Q: The target is an Enterococcus cytokinin riboside 5'-monophosphate phosphoribohydrolase: MRIAVYCGAHMGSDPAYQAAAKDLGHWIVQHNYELVYGGSKLGLMGVIADSVLSAGGSVIGIIPEFLRVQERVHTGLTRLITVNDLDERKKAMMAYADVCLALPGGVGTLEEITEAFSWARVGQNNNPCIFFDVNEYYFPLQHFFDQMVEQAFLSKEDRERVLFSNSLAEIDKFIHTKK

The starting design is a 68-residue minibinder: SLSEELEALRRRLDDKAEEVYAARNYYEEKKSGPDGEAGARAPKARFTEALRELNELIQETMRLKALQ

The predicted pose of the binder on its target:
């Protein structure tokens, strides 16, 4: 199983974000999963990639050719997939993976995971979508998604396609649930 | 079956990704060589074609996953 992880080139303000990225990397290796990610060595992207590699796991990076220098491509990856542009990176990450998961991050991270979710709503992405809710970082967004359901902008069925959780055990159960 | 087709297509994705990476590295080697960009023209064309082929496999993979 391949886990696509979206996160940024920054560490964030709370040491818990780095700790969660390390724990996620160890969880990936413990289950014989593979990491699929944006290919950078910076920030939380570097933290999770190094966590998986140091534990003997596989890391697949996906990067547009024209951004290799700017995004500080990680040199120790198991596999590096070169694509033409940012839209191809997003599609490739969904195509190569079985799961789409967001660590705490900024607007780019949010754009990536919500696109995966939006594609799932229209039947174009069958991957489970997860927000890894470290220290309630995603609680305001979870509340807003529930408000979308209350205001009839999001169906209850579609809302249940995405999980907000701080528990890797709950996340593991969610990605294996087949009704 | 769709499951078997998807698995085969993912193997083709992995193989094409290695081909793209090798073609990219060869293009960069020739570009840095004595003839510069002129000496890298055929390697660049091969790299560009390999990228196009990879994108086609990505699109097909997404189509097949949507059927599950």
């Amino acid at each position: 199983m391949r886990i696509a992880v979206y996160c940024g080139a920054h560490m964030g303000s709370d040491p818990a974000y780095q700790a969660a990225a390390k724990d996620l990397g160890h969880w990936i290796v413990q289950h014989n999963y593979e990491l699929v990610y944006g290919g950078s060595k910076l920030g939380l992207m570097g933290v999770i990639a190094d966590s998986v590699l140091s534990a003997g796991g596989s890391v697949i990076g996906i990067i547009p050719e024209f951004l290799r220098v700017q995004e500080r491509v990680h040199t120790g990856l198991t596999r590096l997939i070169t694509v033409n542009d940012l839209d191809e990176r997003k599609k490739a990450m969904m195509a190569y993976a079985d799961v789409c998961l967001a660590l705490p991050g900024g607007v780019g991270t949010l754009e990536e995971i919500t696109e995966a979710f939006s594609w799932a709503r229209v039947g174009q992405n069958n991957n489970p979508c997860i927000f890894f809710d470290v220290n309630e970082y995603y609680f305001p967004l979870q509340h807003f998604f529930d408000q979308m359901v209350e205001q009839a902008f999001l169906s209850k069925e579609d809302r249940e396609r995405v999980l907000f959780s701080n528990s890797l055990a709950e996340i593991d159960k969610f990605i294996h649930t087949k009704k | 079956s769709l499951s078997e087709e998807l698995e085969a297509l993912r193997r083709r994705l992995d193989d094409k990704a290695e081909e793209v990476y090798a073609a990219r590295n060869y293009y960069e080697e020739k570009k840095s060589g004595p003839d510069g960009e002129a000496g890298a023209r055929a390697p660049k064309a091969r790299f560009t074609e390999a990228l196009r082929e990879l994108n086609e496999l990505i699109q097909e993979t997404m189509r097949l996953k949507a059927l599950q």

How does it sit on the target?

A: All structures and outcomes here are computed, with each swap's effect inferred from a prediction rather than measured. The binder lays two helices against the target. The first runs past target Tyr96 and the strand around Ile81 toward Glu65. The second follows the target helix from Glu88 to Ala95 and reaches the loop at Asn126.

Q: The first candidate combines Leu13Phe and Ile58Gln. Binder Leu13 rests on target Tyr96, and Ile58 on target Lys91 and Ala92. True or false: it would bind better than the start.

A: False, it is predicted to do far worse, and no reliable pose emerges. Extra bulk at 13 or polarity at 58 could be responsible.

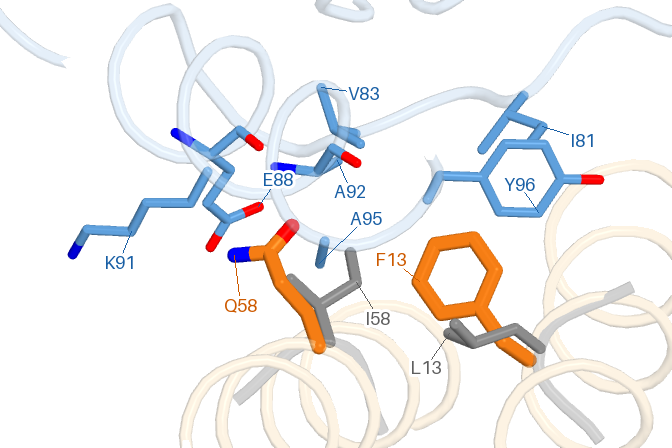
Leu13Phe and Ile58Gln near target Lys91, Ala92 and Tyr96, with old side chains gray, new ones orange and target residues blue. Here and below, any dashes link polar atoms that lie close in one sampled model; some don't hold up in repeat predictions, and the text doesn't count them.

Q: Binder Glu18 forms a salt bridge with target Arg79, and Phe47 leans on target Glu65. Would Glu18Gln with Phe47Asn lose grip?

A: Yes, its predicted grip loosens greatly, leaving its placement uncertain. A charge and an aromatic surface go together, so either loss may matter.

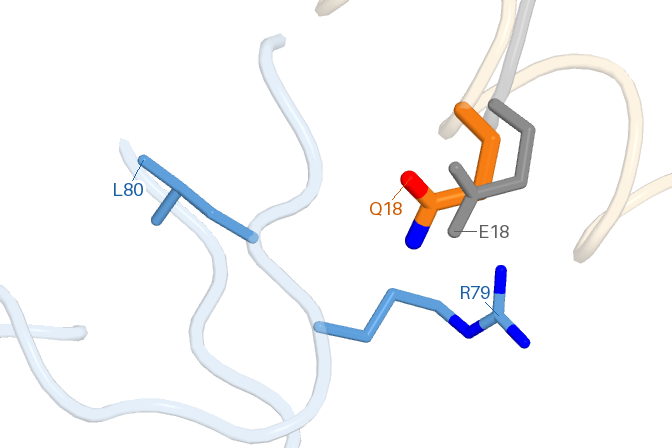
Glu18Gln, overlaid on the earlier pose, near target Arg79 and Leu80.

Q: Binder Arg10 pairs with target Asp98 and hydrogen-bonds to the Ala97 backbone. Does Arg10Trp tighten or loosen binding?

A: Seemingly neither, as modelled, so the start remains the working design. The ring lies against target Arg2, Tyr96, Ala97 and Asp98 and bonds to the Ala95 backbone, perhaps just repaying the lost polar contacts.

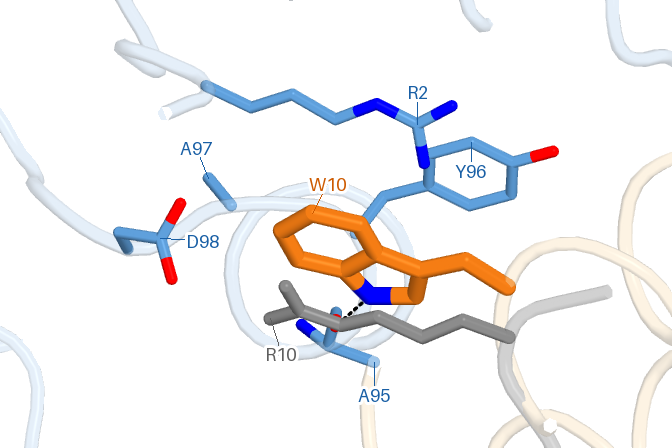
Arg10Trp among target Arg2, Ala95, Tyr96 and Asp98.

Q: On the second helix, Leu54 grazes target Ile81, Thr82 and Tyr96, while Asn55 sits against target Glu88. True or false: Leu54Gln with Asn55Lys would outperform the working design.

A: True, it is predicted to bind better, and both swaps carry forward. Gln54 hydrogen-bonds to the backbone of target Thr82, and Lys55 forms a salt bridge with target Glu88. Each finds a polar partner, though their contributions cannot be separated.

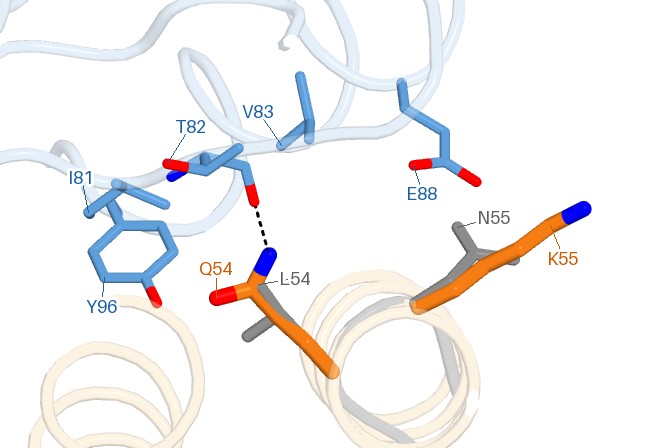
Leu54Gln and Asn55Lys facing target Thr82 and Glu88.

Q: Tyr21, on the first helix, now only brushes target Arg68 and Leu80. Would Tyr21Glu lose grip?

A: No, its computed grip tightens, and it joins the working design. Glu21 makes a salt bridge with target Arg68 and a hydrogen bond with Thr82. A carboxylate probably suits this positive, polar patch better than a loosely seated ring.

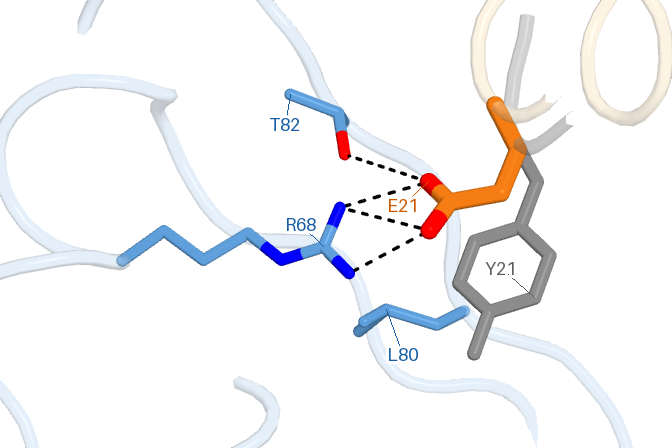
Tyr21Glu beside target Arg68, Leu80 and Thr82.

Q: Glu21Trp replaces that glutamate, and Met62Asn replaces a side chain nestled against target Met94, Ala95, Trp119 and Asn125. Together, do they tighten or loosen binding?

A: Loosen it, by the look of the prediction, so neither stays. Trp21 touches target Arg68 and Leu80 but lacks the glutamate's bonds. Asn62 bonds to the backbone of target Lys91 and Ala95 but gives up Met94 and Trp119. Either trade could be costly.

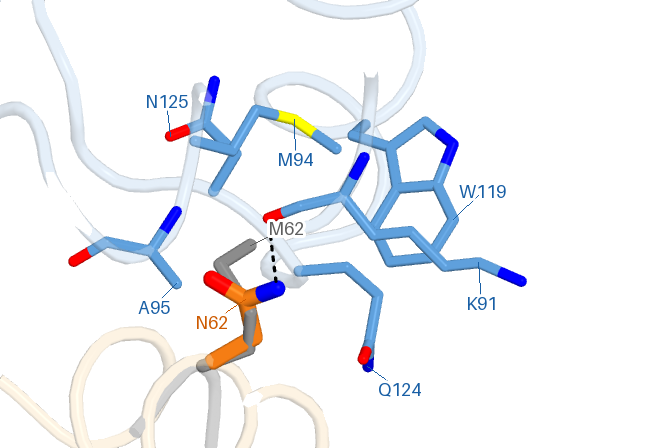
Met62Asn near target Lys91, Met94, Ala95 and Trp119.

Q: In the working design, Lys55 now simply lies against target Glu88. True or false: Lys55Arg would bind better.

A: False, the two are expected to tie, and lysine stays. Arginine makes a salt bridge with target Glu88, which suggests that this pairing adds little.

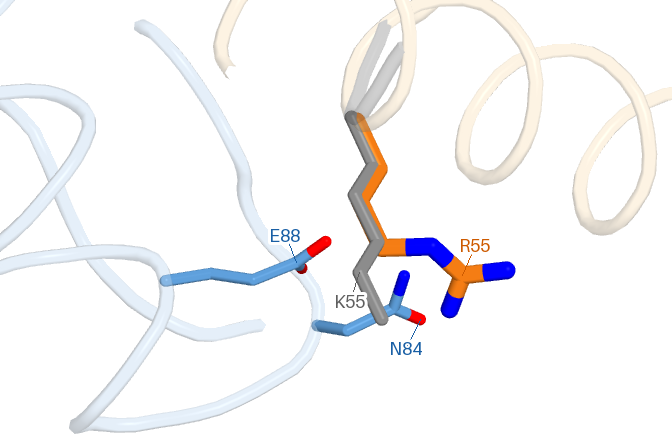
Lys55Arg beside target Asn84 and Glu88.

Q: Binder Ala17 sits against Ile81 on the target strand. Would Ala17Asn lose grip?

A: Yes, the predicted loss is large, with no dependable pose, so alanine stays. The helix probably approaches the strand too closely here to accept a larger, polar side chain.

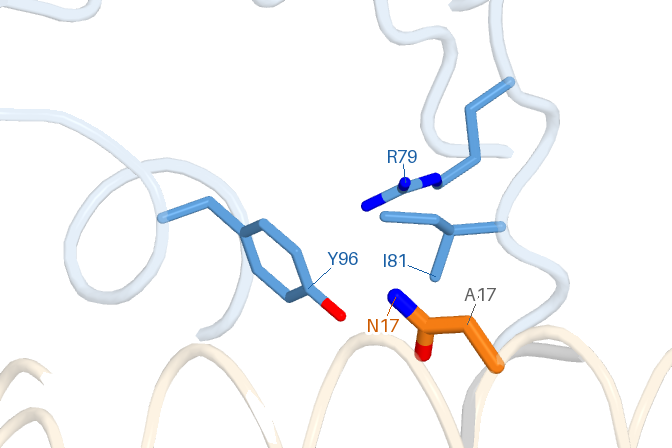
Ala17Asn, overlaid on the earlier pose, near target Arg79, Ile81 and Tyr96.

Q: Binder Lys55 contacts target Glu88, and Thr61 contacts target Ala95. With Lys55Ser and Thr61Asn, is binding tightened or loosened?

A: Apparently neither in the prediction, and the working design stands. Ser55 hydrogen-bonds to target Glu88 and Asn61 still meets Ala95, while contacts elsewhere come and go. A positive charge at 55 seems dispensable.

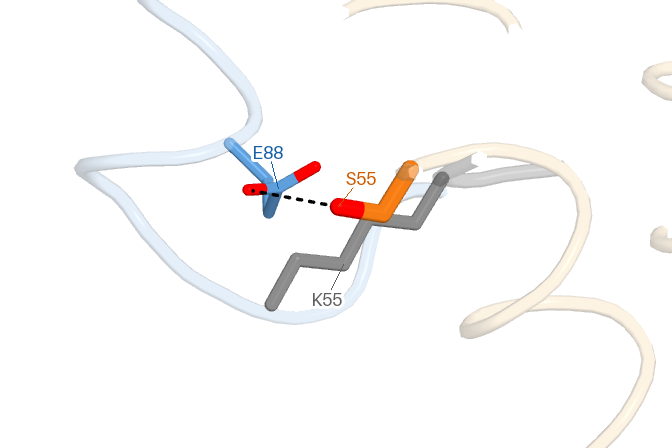
Lys55Ser facing target Glu88.

Q: Binder Glu21 bonds to target Arg68 and Thr82. Binder Arg24 pairs with target Glu65 while lying against the like-charged Arg68. True or false: Glu21Ile with Arg24Met would outperform the working design.

A: False, it is predicted to bind far worse. Ile21 meets target Leu80 and Met24 meets target Arg68, but both salt bridges and the Thr82 bond vanish. Nonpolar contact seems a poor substitute here, even with the like charge removed.

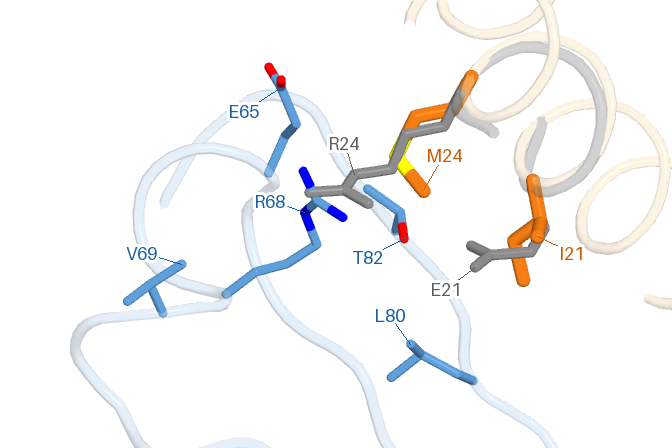
Glu21Ile and Arg24Met near target Glu65, Arg68, Leu80 and Thr82.

Q: Near the binder's end, Lys65 touches target Ala95 and hydrogen-bonds with Ala97, Asn126 and Asn127. Binder Ala17 still rests on target Ile81. Would Ala17Ile with Lys65Phe lose grip?

A: Yes, its modelled grip weakens sharply, and the candidate cannot be placed with confidence. Crowding at 17 would fit the asparagine result, but phenylalanine also lacks lysine's hydrogen-bonding tip.

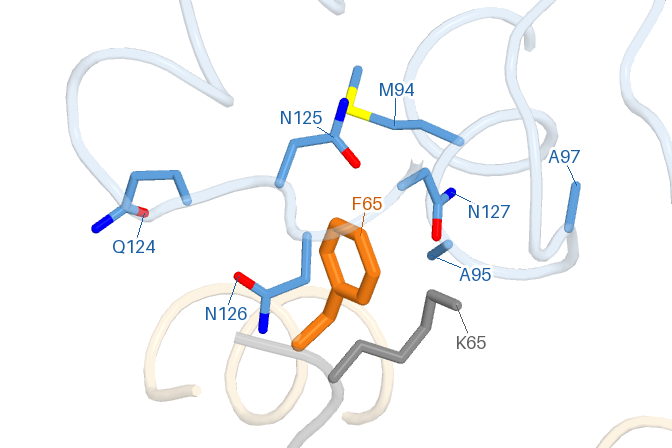
Lys65Phe near target Ala95, Ala97, Asn126 and Asn127.

Q: Glu21Tyr restores the original residue in place of the partner of target Arg68 and Thr82. It comes with Lys31Glu, at a binder position with no lasting target contact. Tighter or looser?

A: Looser, as computed, so neither is kept. Tyr21 rests on target Leu80 without the glutamate's bonds, and Glu31 finds no steady partner. Position 21 is the likelier cause, given the earlier single swap there.

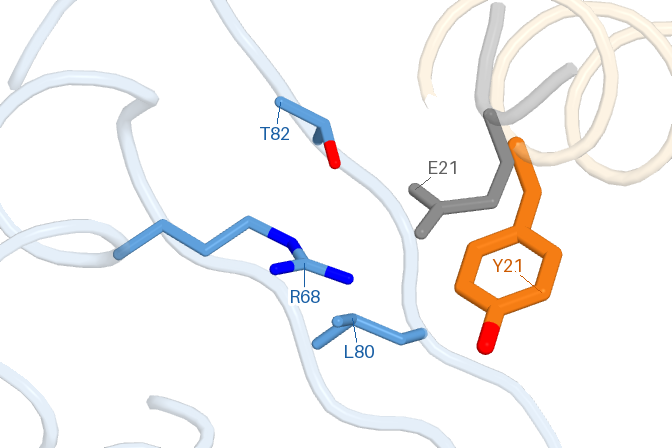
Glu21Tyr beside target Arg68, Leu80 and Thr82.

Q: Binder Arg10 pairs with target Asp98 but sits near the positive Arg2, and binder Glu28 sits near the negative target Glu65. True or false: Arg10Met with Glu28Met would bind better.

A: True, according to the prediction, and both enter the working design. Met10 settles on target Tyr96, while Met28 only skims Glu65. Relief of charge repulsion is a plausible reason. However, Trp10 also removes the charge and reaches target Tyr96 yet only ties, so the gain may depend on position 28 or on methionine's fit.

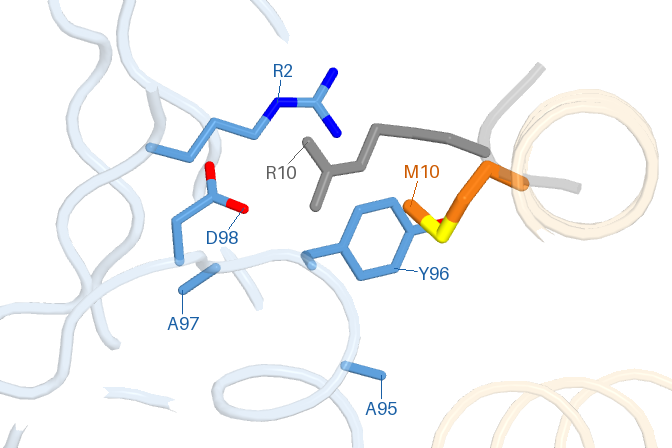
Arg10Met among target Arg2, Tyr96 and Asp98.

Q: Binder Ile58 lies on target Lys91 and Ala92, and Lys65 now bonds to the backbone of target Met94, Ala95 and Ala97. Would Ile58Gln with Lys65Tyr lose grip?

A: Yes, a far weaker grip is predicted, with no trustworthy pose. Both candidates carrying Gln58 fare very poorly, which hints at a need for nonpolar packing there, but neither isolates that swap.

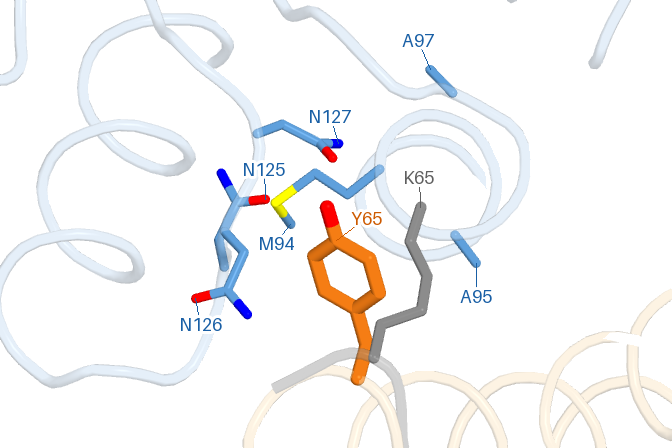
Lys65Tyr, overlaid on the earlier pose, near target Met94, Ala95 and Ala97.

Q: Binder Glu18 now has no consistent target contact, while Lys65 holds those backbone bonds. Do Glu18Asp and Lys65Ile tighten or loosen binding?

A: They are expected to loosen it, and neither is kept. Asp18 gains a salt bridge with target Arg79, but Ile65 scarcely reaches Ala95, and binder Glu21 loses its bond to target Thr82. The lost hydrogen bonds probably outweigh the new pairing.

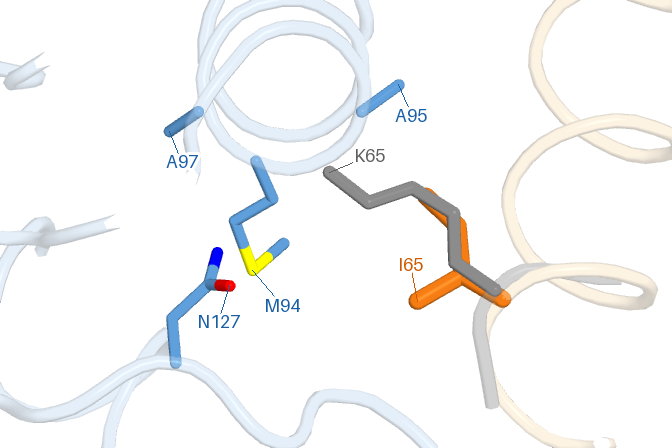
Lys65Ile near target Met94, Ala95, Ala97 and Asn127.

Q: Which design comes out best overall?

A: The one carrying Arg10Met, Tyr21Glu, Glu28Met, Leu54Gln and Asn55Lys. It is predicted to bind far better than the start, with a confidently modelled interface.

Its sequence is: SLSEELEALMRRLDDKAEEVEAARNYYMEKKSGPDGEAGARAPKARFTEALREQKELIQETMRLKALQ

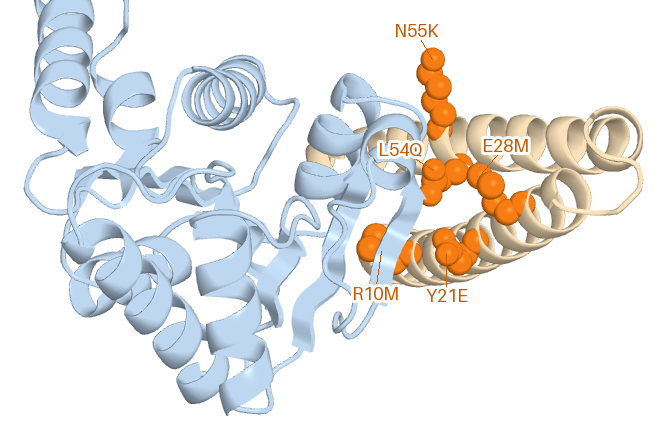
The whole final complex, with the target pale blue, the binder pale orange and side chains that differ from the start as orange spheres.

Q: What does this target want from a binder?

A: On the first helix, the predictions favor a small alanine at 17 against target Ile81 and glutamate at 21 for target Arg68 and Thr82, both supported by single swaps. They also lean toward keeping Arg24 opposite target Glu65, and toward uncharged methionines at 10 and 28.

On the second helix, the evidence comes mostly from paired swaps. It favors a hydrogen-bonding glutamine at 54, nonpolar Ile58 and Met62 along the target helix, and Lys65 bonding to the backbone at that helix's end. Position 55 accepts lysine, arginine or serine. The predictions argue against enlarging 17, putting aromatic or aliphatic residues at 21 or 65, and making 58 or 62 polar.